# Fitting a nanobody to a HicB-like antitoxin

The nanobody covers a patch of strands, loops and helix on a HicB-like antitoxin domain protein from unclassified Acidobacteriota. This surface mixes nonpolar side chains with polar and charged ones.

Target sequence: MGGARTMDYPVLLTPDDNNTIRVSFPDFPEAHTFGDTTDEALVRAKDALATVIDAYIKDRRPVPRPSTRTADHLVRLPALTCSKIQLYETMRVRKVRKSDLAKLLNWHLPQVDRLIDVHHDSRLDQIEAAFSAMGKRLIFSVEDFEADSIKRALQASTRAAKATPRSRRTVRGRKAGAASTR

Starting nanobody: EVQLQASGGGFVQPGGSLRLSCAASGYTVSDYDMGWFRQAPGKEREFVSAITSSSSDRTYYADSVKGRFTISRDNSKNTVYLQMNSLRAEDTATYYCAPPTKKPHLIFAGVFGYWGQGTQVTVSS

Structure prediction before any mutation:
Amino acid sequence: MGGARTMDYPVLLTPDDNNTIRVSFPDFPEAHTFGDTTDEALVRAKDALATVIDAYIKDRRPVPRPSTRTADHLVRLPALTCSKIQLYETMRVRKVRKSDLAKLLNWHLPQVDRLIDVHHDSRLDQIEAAFSAMGKRLIFSVEDFEADSIKRALQASTRAAKATPRSRRTVRGRKAGAASTR
Amino acid sequence: EVQLQASGGGFVQPGGSLRLSCAASGYTVSDYDMGWFRQAPGKEREFVSAITSSSSDRTYYADSVKGRFTISRDNSKNTVYLQMNSLRAEDTATYYCAPPTKKPHLIFAGVFGYWGQGTQVTVSS
């Protein structure tokens, strides 16, 4: 599949003198954010990337591709966000203005604005229609992903199922896979 | 509308000092994170310093300027300052103050035209 691209941006986490972590973005040198812990910093990095990319799109700038440099941390953008970036880049490369796309789809201009607004929860069928109007088709794949929390939960469940019950120490009452469904 | 006006640049010898000002209109500087960026000829725009909103009250500096530059805020004048001491030739650049963002703890200054002209700092012997 030509043009399929990983939207995993490298981020650099640098401890700061004020007991926080400064986050910098090699692909967006004008952007910085902060966190008190590594986990918080990475959550804020994801939010910061979405905000910076939204600004690039609104200014009709090319969105930098994730660099291939080695980094301690990668921040993956959600699939919906990736599709919106790809839609915008397709429009930009093919010199299709928002008004042109609105004409092709028989839509009002604000409907097209929302499709390339990374903060708007667009319908997939509308994104597909926009790509089809430009002669493109979305292709999806789903791959295995093994988070450490899921591995530990599965291992604990397997041990509990084989063990003779000694006392009530059941698997917690959370939904199966709850850590991965938020 | 938000408008940012950076000033205070000039020519200075190495080891000298300058104080940059970023006056804001259309918002209250104490409610937002504010930052300074710079761009030297032929180089990418780079982060210099940031000060968080009054609720967080933290300051951040690029490694290249730590110990030499101090960011501060004067709420009565609705202005953010960058005090630059012990200036070096590599500090020569156009300095821009960053507009406020919608996200807490994000300093972003990537919107062309919105930055204004910036203020030139030239450090030369």

All structures and outcomes here are computed predictions, untested by experiment. Numbering is sequential along each chain. Each variant makes substitutions in the working design, the best nanobody so far.

## R58->P/I107->K

In CDR2, R58 forms a salt bridge with target D36. In CDR3, I107 touches target F34 and hydrogen-bonds backbone to backbone with target H32. What do proline and lysine do here?

They are predicted to diminish binding sharply. No reliable pose emerges, plausibly because the salt bridge is gone and a charge faces an aromatic ring.

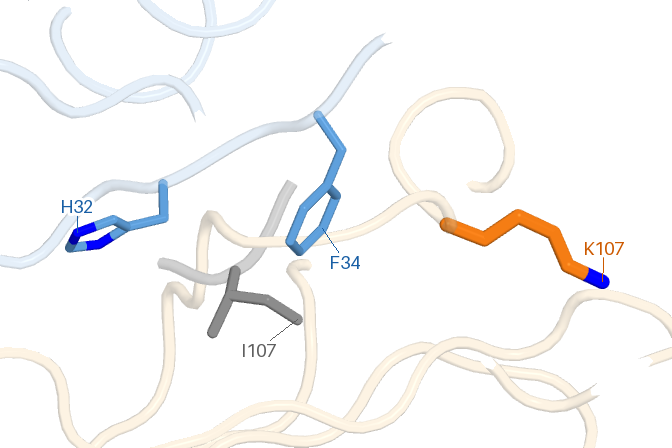
I107->K overlaid on the earlier pose, with the old side chain gray, the new one orange and target H32 and F34 blue. Only one of the repeated predictions is pictured each time, with dashes for its possible hydrogen bonds; only those that persist from model to model count as bonds in the text.

## K103->N/L106->S

Binder K103 touches target T51, and L106 rests against target A48 and T51. How do asparagine and serine fare?

The variant comes out behind in the prediction. Its placement is uncertain; serine may cover the helix less well than leucine.

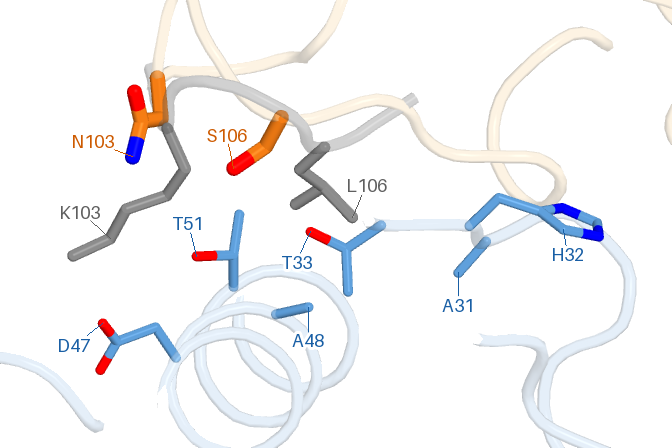
L106->S/K103->N overlaid on the earlier pose, near target A48 and T51.

## R58->Y/F108->P/F112->D

R58 pairs with target D36, F108 lies against target E30, A31, V52, A55 and Y56, and F112 touches target R61. What follows from replacing all three?

Predicted binding diminishes greatly, and no dependable pose is found. Lost charge pairing, lost aromatic packing and proline's backbone constraint could each contribute.

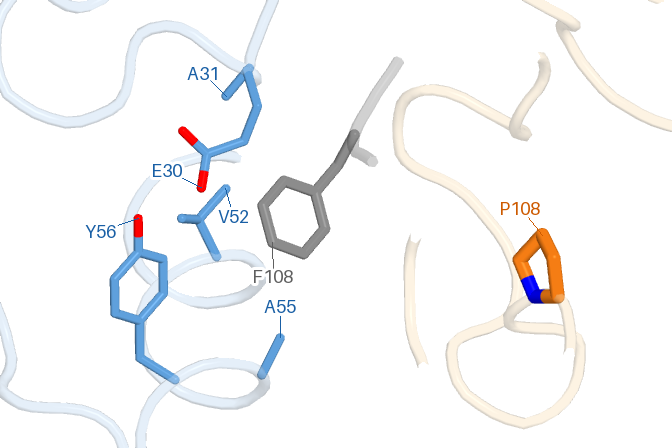
F108->P overlaid on the earlier pose, near target A31, V52 and Y56.

## F108->L/F112->R/Y114->R

F108 spans the patch around target V52, F112 meets target R61, and Y114 has no lasting contact. What happens with a leucine and two arginines?

This variant comes out ahead in the prediction and becomes the working design. L108 keeps target E30, A31 and V52 but loses A55 and Y56, while R112 sits near the like charge of target R61. These contacts do not explain the gain, and R114 finds no steady partner.

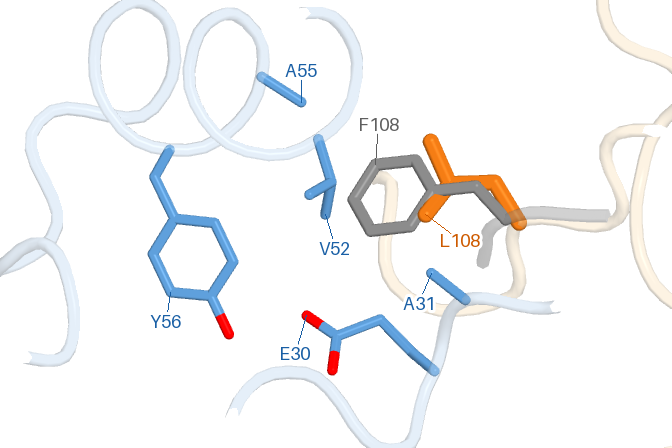
F108->L beside target E30, A31, V52, A55 and Y56.

## D57->G/I107->L/L108->F

D57 has no regular target contact, I107 meets target H32 and F34, and L108 touches target E30, A31 and V52. Where does this combination land?

It comes out about level in the prediction and is not kept. L107 preserves the old contacts, and F108 regains target A55 and Y56. Packing grows elsewhere too, but binder D63 loses its salt bridge to target R22, so gains and losses may cancel.

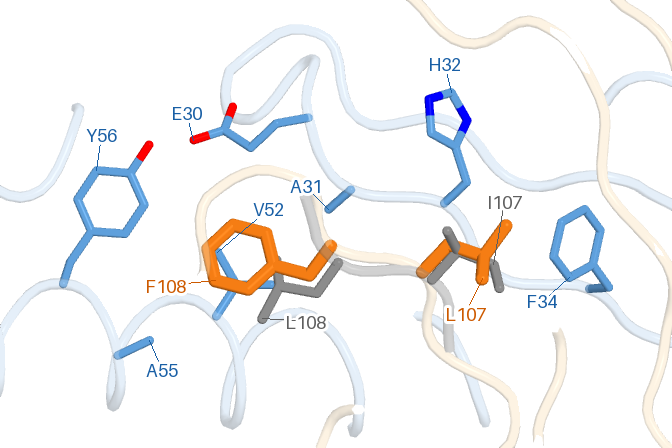
L108->F/I107->L near target H32, F34, V52 and Y56.

## D57->G/L108->F

What if the noncontacting D57 and the L108 beside target V52 change as before, but I107 stays?

The pair is predicted to diminish binding. F108 again reaches target A55 and Y56, and the bridge to target R22 again disappears. Only position 107 differs from the previous variant, suggesting that leucine fits there better than isoleucine.

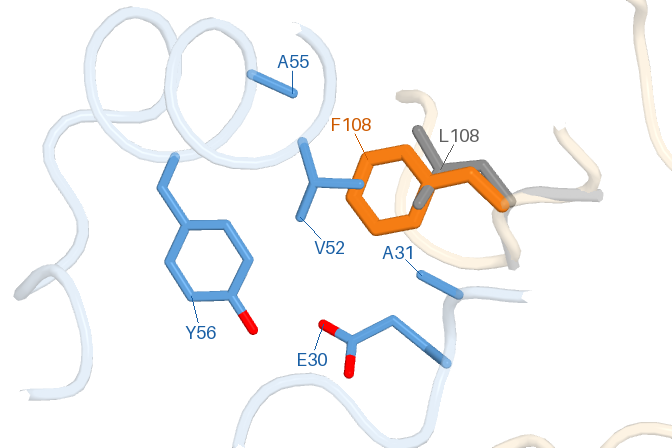
L108->F near target V52, A55 and Y56.

## R58->Q/H105->F/R112->E

R58 pairs with target D36, H105 hydrogen-bonds to target T33 and R44, and R112 lies near target R61. How does this trio compare?

It falls far behind in the prediction, without a settled pose. Any attraction between E112 and target R61 may be outweighed by lost polar contacts at 58 and 105.

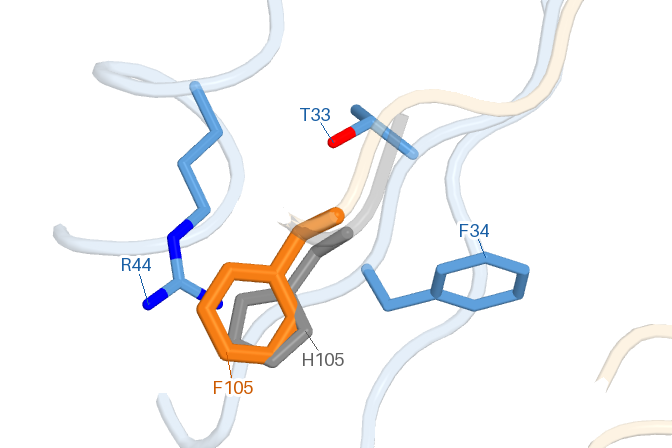
H105->F near target T33, F34 and R44.

## L106->V/I107->L

L106 touches target A48 and T51, while I107 meets target H32 and F34. Does reshaping these nonpolar side chains matter?

The change is predicted to boost binding greatly, and this becomes the working design. V106 adds target D47, and L107 retains the backbone bond and aromatic contact. Binder F37 shifts from target E30 to H32, and binder T101 and K102 reach target T51 and H119. H105 loses its hydrogen bond to target R44, and L108 leaves target E30. The loop may seat better overall, consistent with the earlier hint about L107.

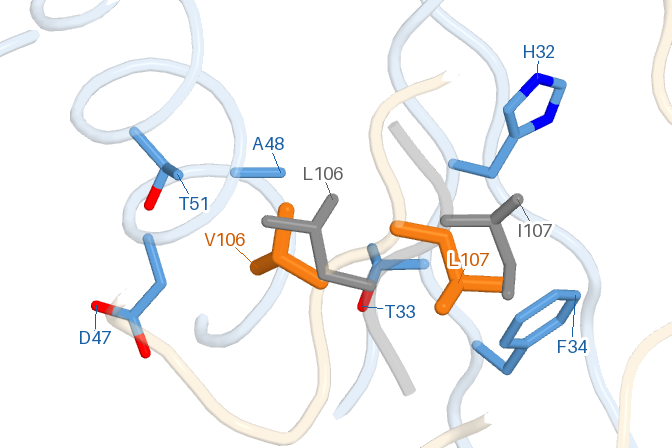
L106->V/I107->L near target H32, F34, D47, A48 and T51.

## H105->Q/A109->P

H105 now hydrogen-bonds to target T33 and D47 and leans on R44. A109 shares a backbone hydrogen bond with target E30. What do glutamine and proline bring?

Predicted binding diminishes steeply, and the pose is unresolved. Proline lacks a backbone NH and restricts the loop, which may disturb the E30 pairing; losing histidine could also matter.

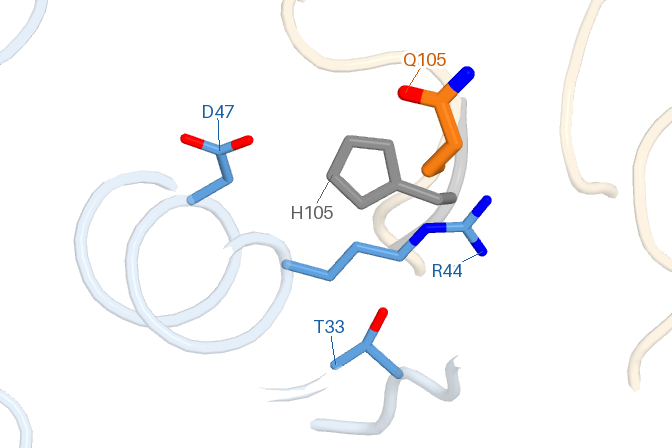
H105->Q near target T33, R44 and D47.

## H105->M/L107->I

H105 sits among target T33, R44 and D47, with L107 against target H32 and F34. How do methionine and a return to isoleucine fare?

They come out far behind in the prediction, with no trustworthy placement. Methionine cannot reproduce histidine's side-chain hydrogen bonding, and isoleucine probably adds a poorer fit.

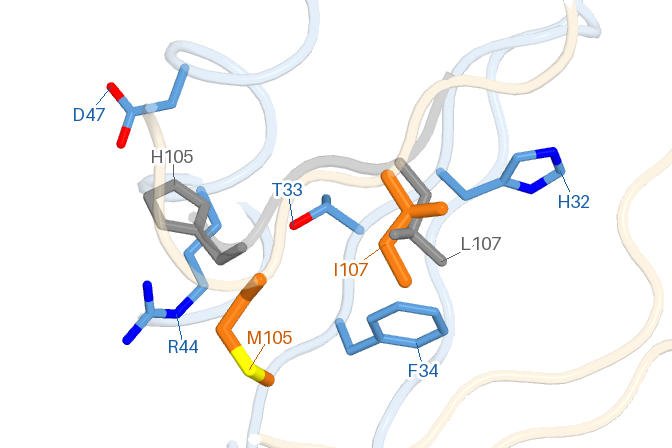
H105->M/L107->I near target H32, F34, R44 and D47.

## V106->T/L107->A

V106 contacts target D47, A48 and T51, and L107 covers target F34. What results from a hydroxyl at one position and a shorter side chain at the other?

The variant is predicted to diminish binding markedly. It yields no clear pose, perhaps because both substitutions remove nonpolar surface from the center of the interface.

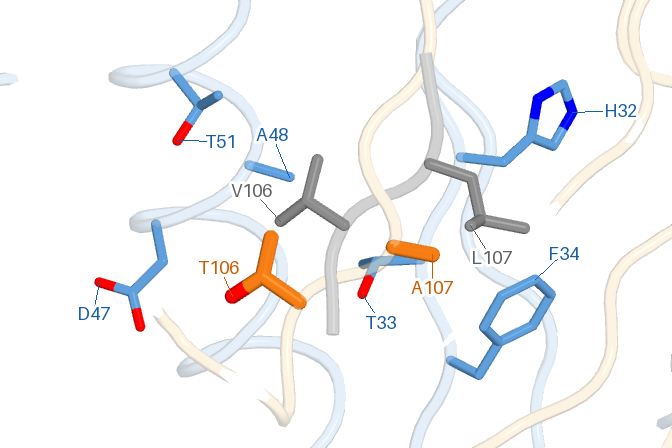
V106->T/L107->A near target F34, A48 and T51.

## R58->S/H105->Q/L108->I

R58 contacts target T20 and D36, H105 meets target T33, R44 and D47, and L108 touches target A31, T51 and V52. What is the combined effect?

The prediction puts this variant far behind. S58 only grazes T20 and loses the salt bridge, Q105 bonds to R44 instead of D47, and I108 trades A31 for E30. Losing the acidic partners is a plausible cause.

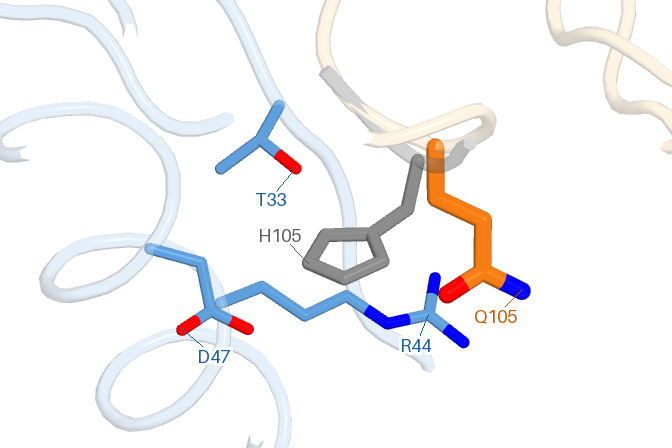
H105->Q beside target T33, R44 and D47.

## V106->I/L107->M

V106 faces the target helix at A48, and L107 lies on target F34. How do other nonpolar side chains compare?

They too come out far behind in the prediction. I106 adds target T33 and M107 adds packing against target H32, so the contacts do not explain the drop. Touching more residues need not mean fitting better.

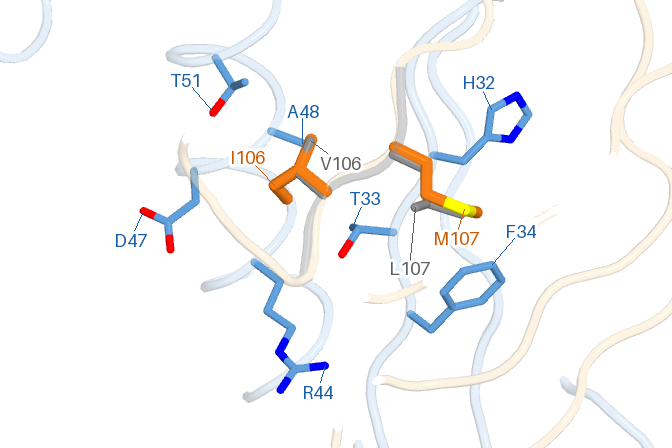
V106->I/L107->M near target H32, T33, F34 and A48.

## H105->G/A109->N

H105 engages target T33, R44 and D47, while A109 adjoins target E30. What happens with glycine and asparagine?

Modelled binding diminishes sharply, leaving the pose in doubt. Glycine removes the histidine ring and may loosen the loop, though its effect cannot be separated from that of N109.

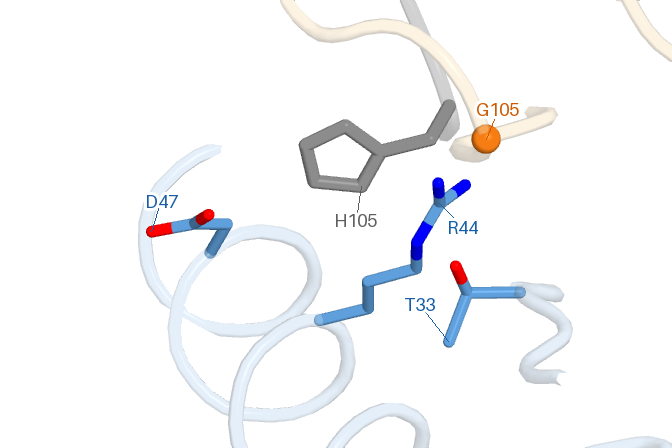
H105->G near target T33, R44 and D47.

## S56->N/T101->S/L107->E

S56 has no persistent contact, T101 touches target T51, and L107 meets target H32 and F34. Where do these substitutions lead?

The variant lands far behind in the prediction and cannot be placed reliably. Glutamate against the F34 ring is a likely liability, although it is not tested alone.

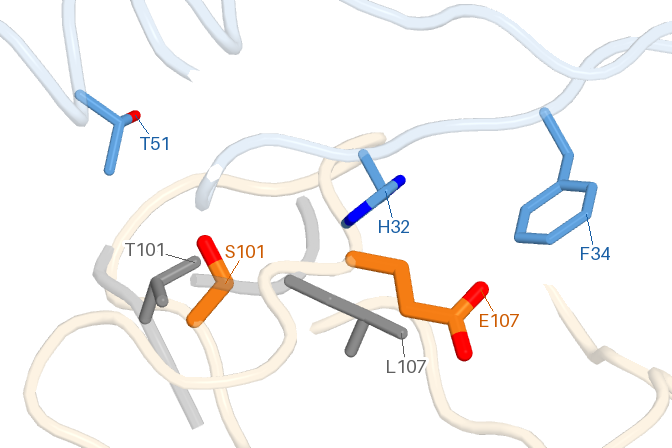
L107->E/T101->S near target H32, F34 and T51.

## L108->F/A109->L

L108 touches target A31, T51 and V52, and A109 pairs with the backbone of target E30. What does enlarging both do?

It is predicted to boost binding, and both substitutions are kept. F108 contacts target E30, A31, V52 and A55, while L109 retains the backbone bond. Binder F37 and R45 gain target E30, and R45 also reaches P29, although some contacts with target D47 and H119 lapse. Given its mixed earlier showing, phenylalanine's value may depend on its neighbors, or L109 may supply the gain.

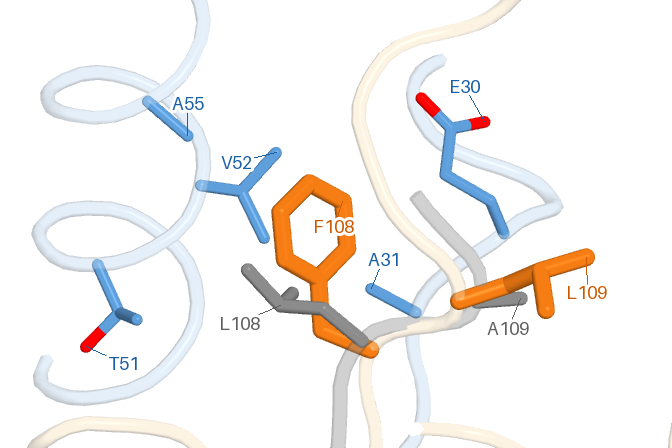
L108->F/A109->L near target E30, A31, V52 and A55.

## The resulting design

The best design carries L106->V/I107->L/A109->L/F112->R/Y114->R, with F108 restored. It comes out far ahead of the start in the prediction, with a confidently modelled interface.

Final nanobody: EVQLQASGGGFVQPGGSLRLSCAASGYTVSDYDMGWFRQAPGKEREFVSAITSSSSDRTYYADSVKGRFTISRDNSKNTVYLQMNSLRAEDTATYYCAPPTKKPHVLFLGVRGRWGQGTQVTVSS

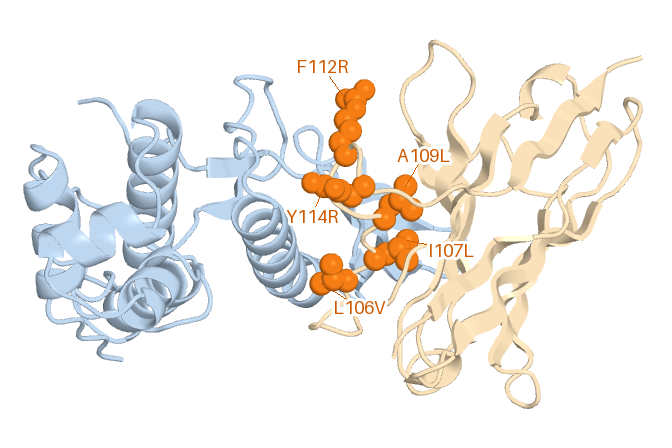
The final complex, with the target pale blue, the binder pale orange and side chains that differ from the start as orange spheres.

## What this target wants

The predictions favor a CDR3 whose backbone bonds to target T33, H32 and E30 through binder positions 105, 107 and 109. They favor histidine at 105 beside target R44 and D47, followed by closely fitted nonpolar residues: V106 against target A48 and T51, L107 against target F34, and F108, accompanied by L109, against target A31 and V52.

Around this core, binder F47 and Y60 help cover target F34, while binder R58, K66 and R114 pair with target D36, D16/D17 and D59, respectively.

Every variant replacing R58 or H105 falls far behind, though always with other substitutions present. With the same caveat, the predictions favor avoiding polar residues at 106, charges or alanine at 107, proline at 108 or 109, and the I106/M107 pair.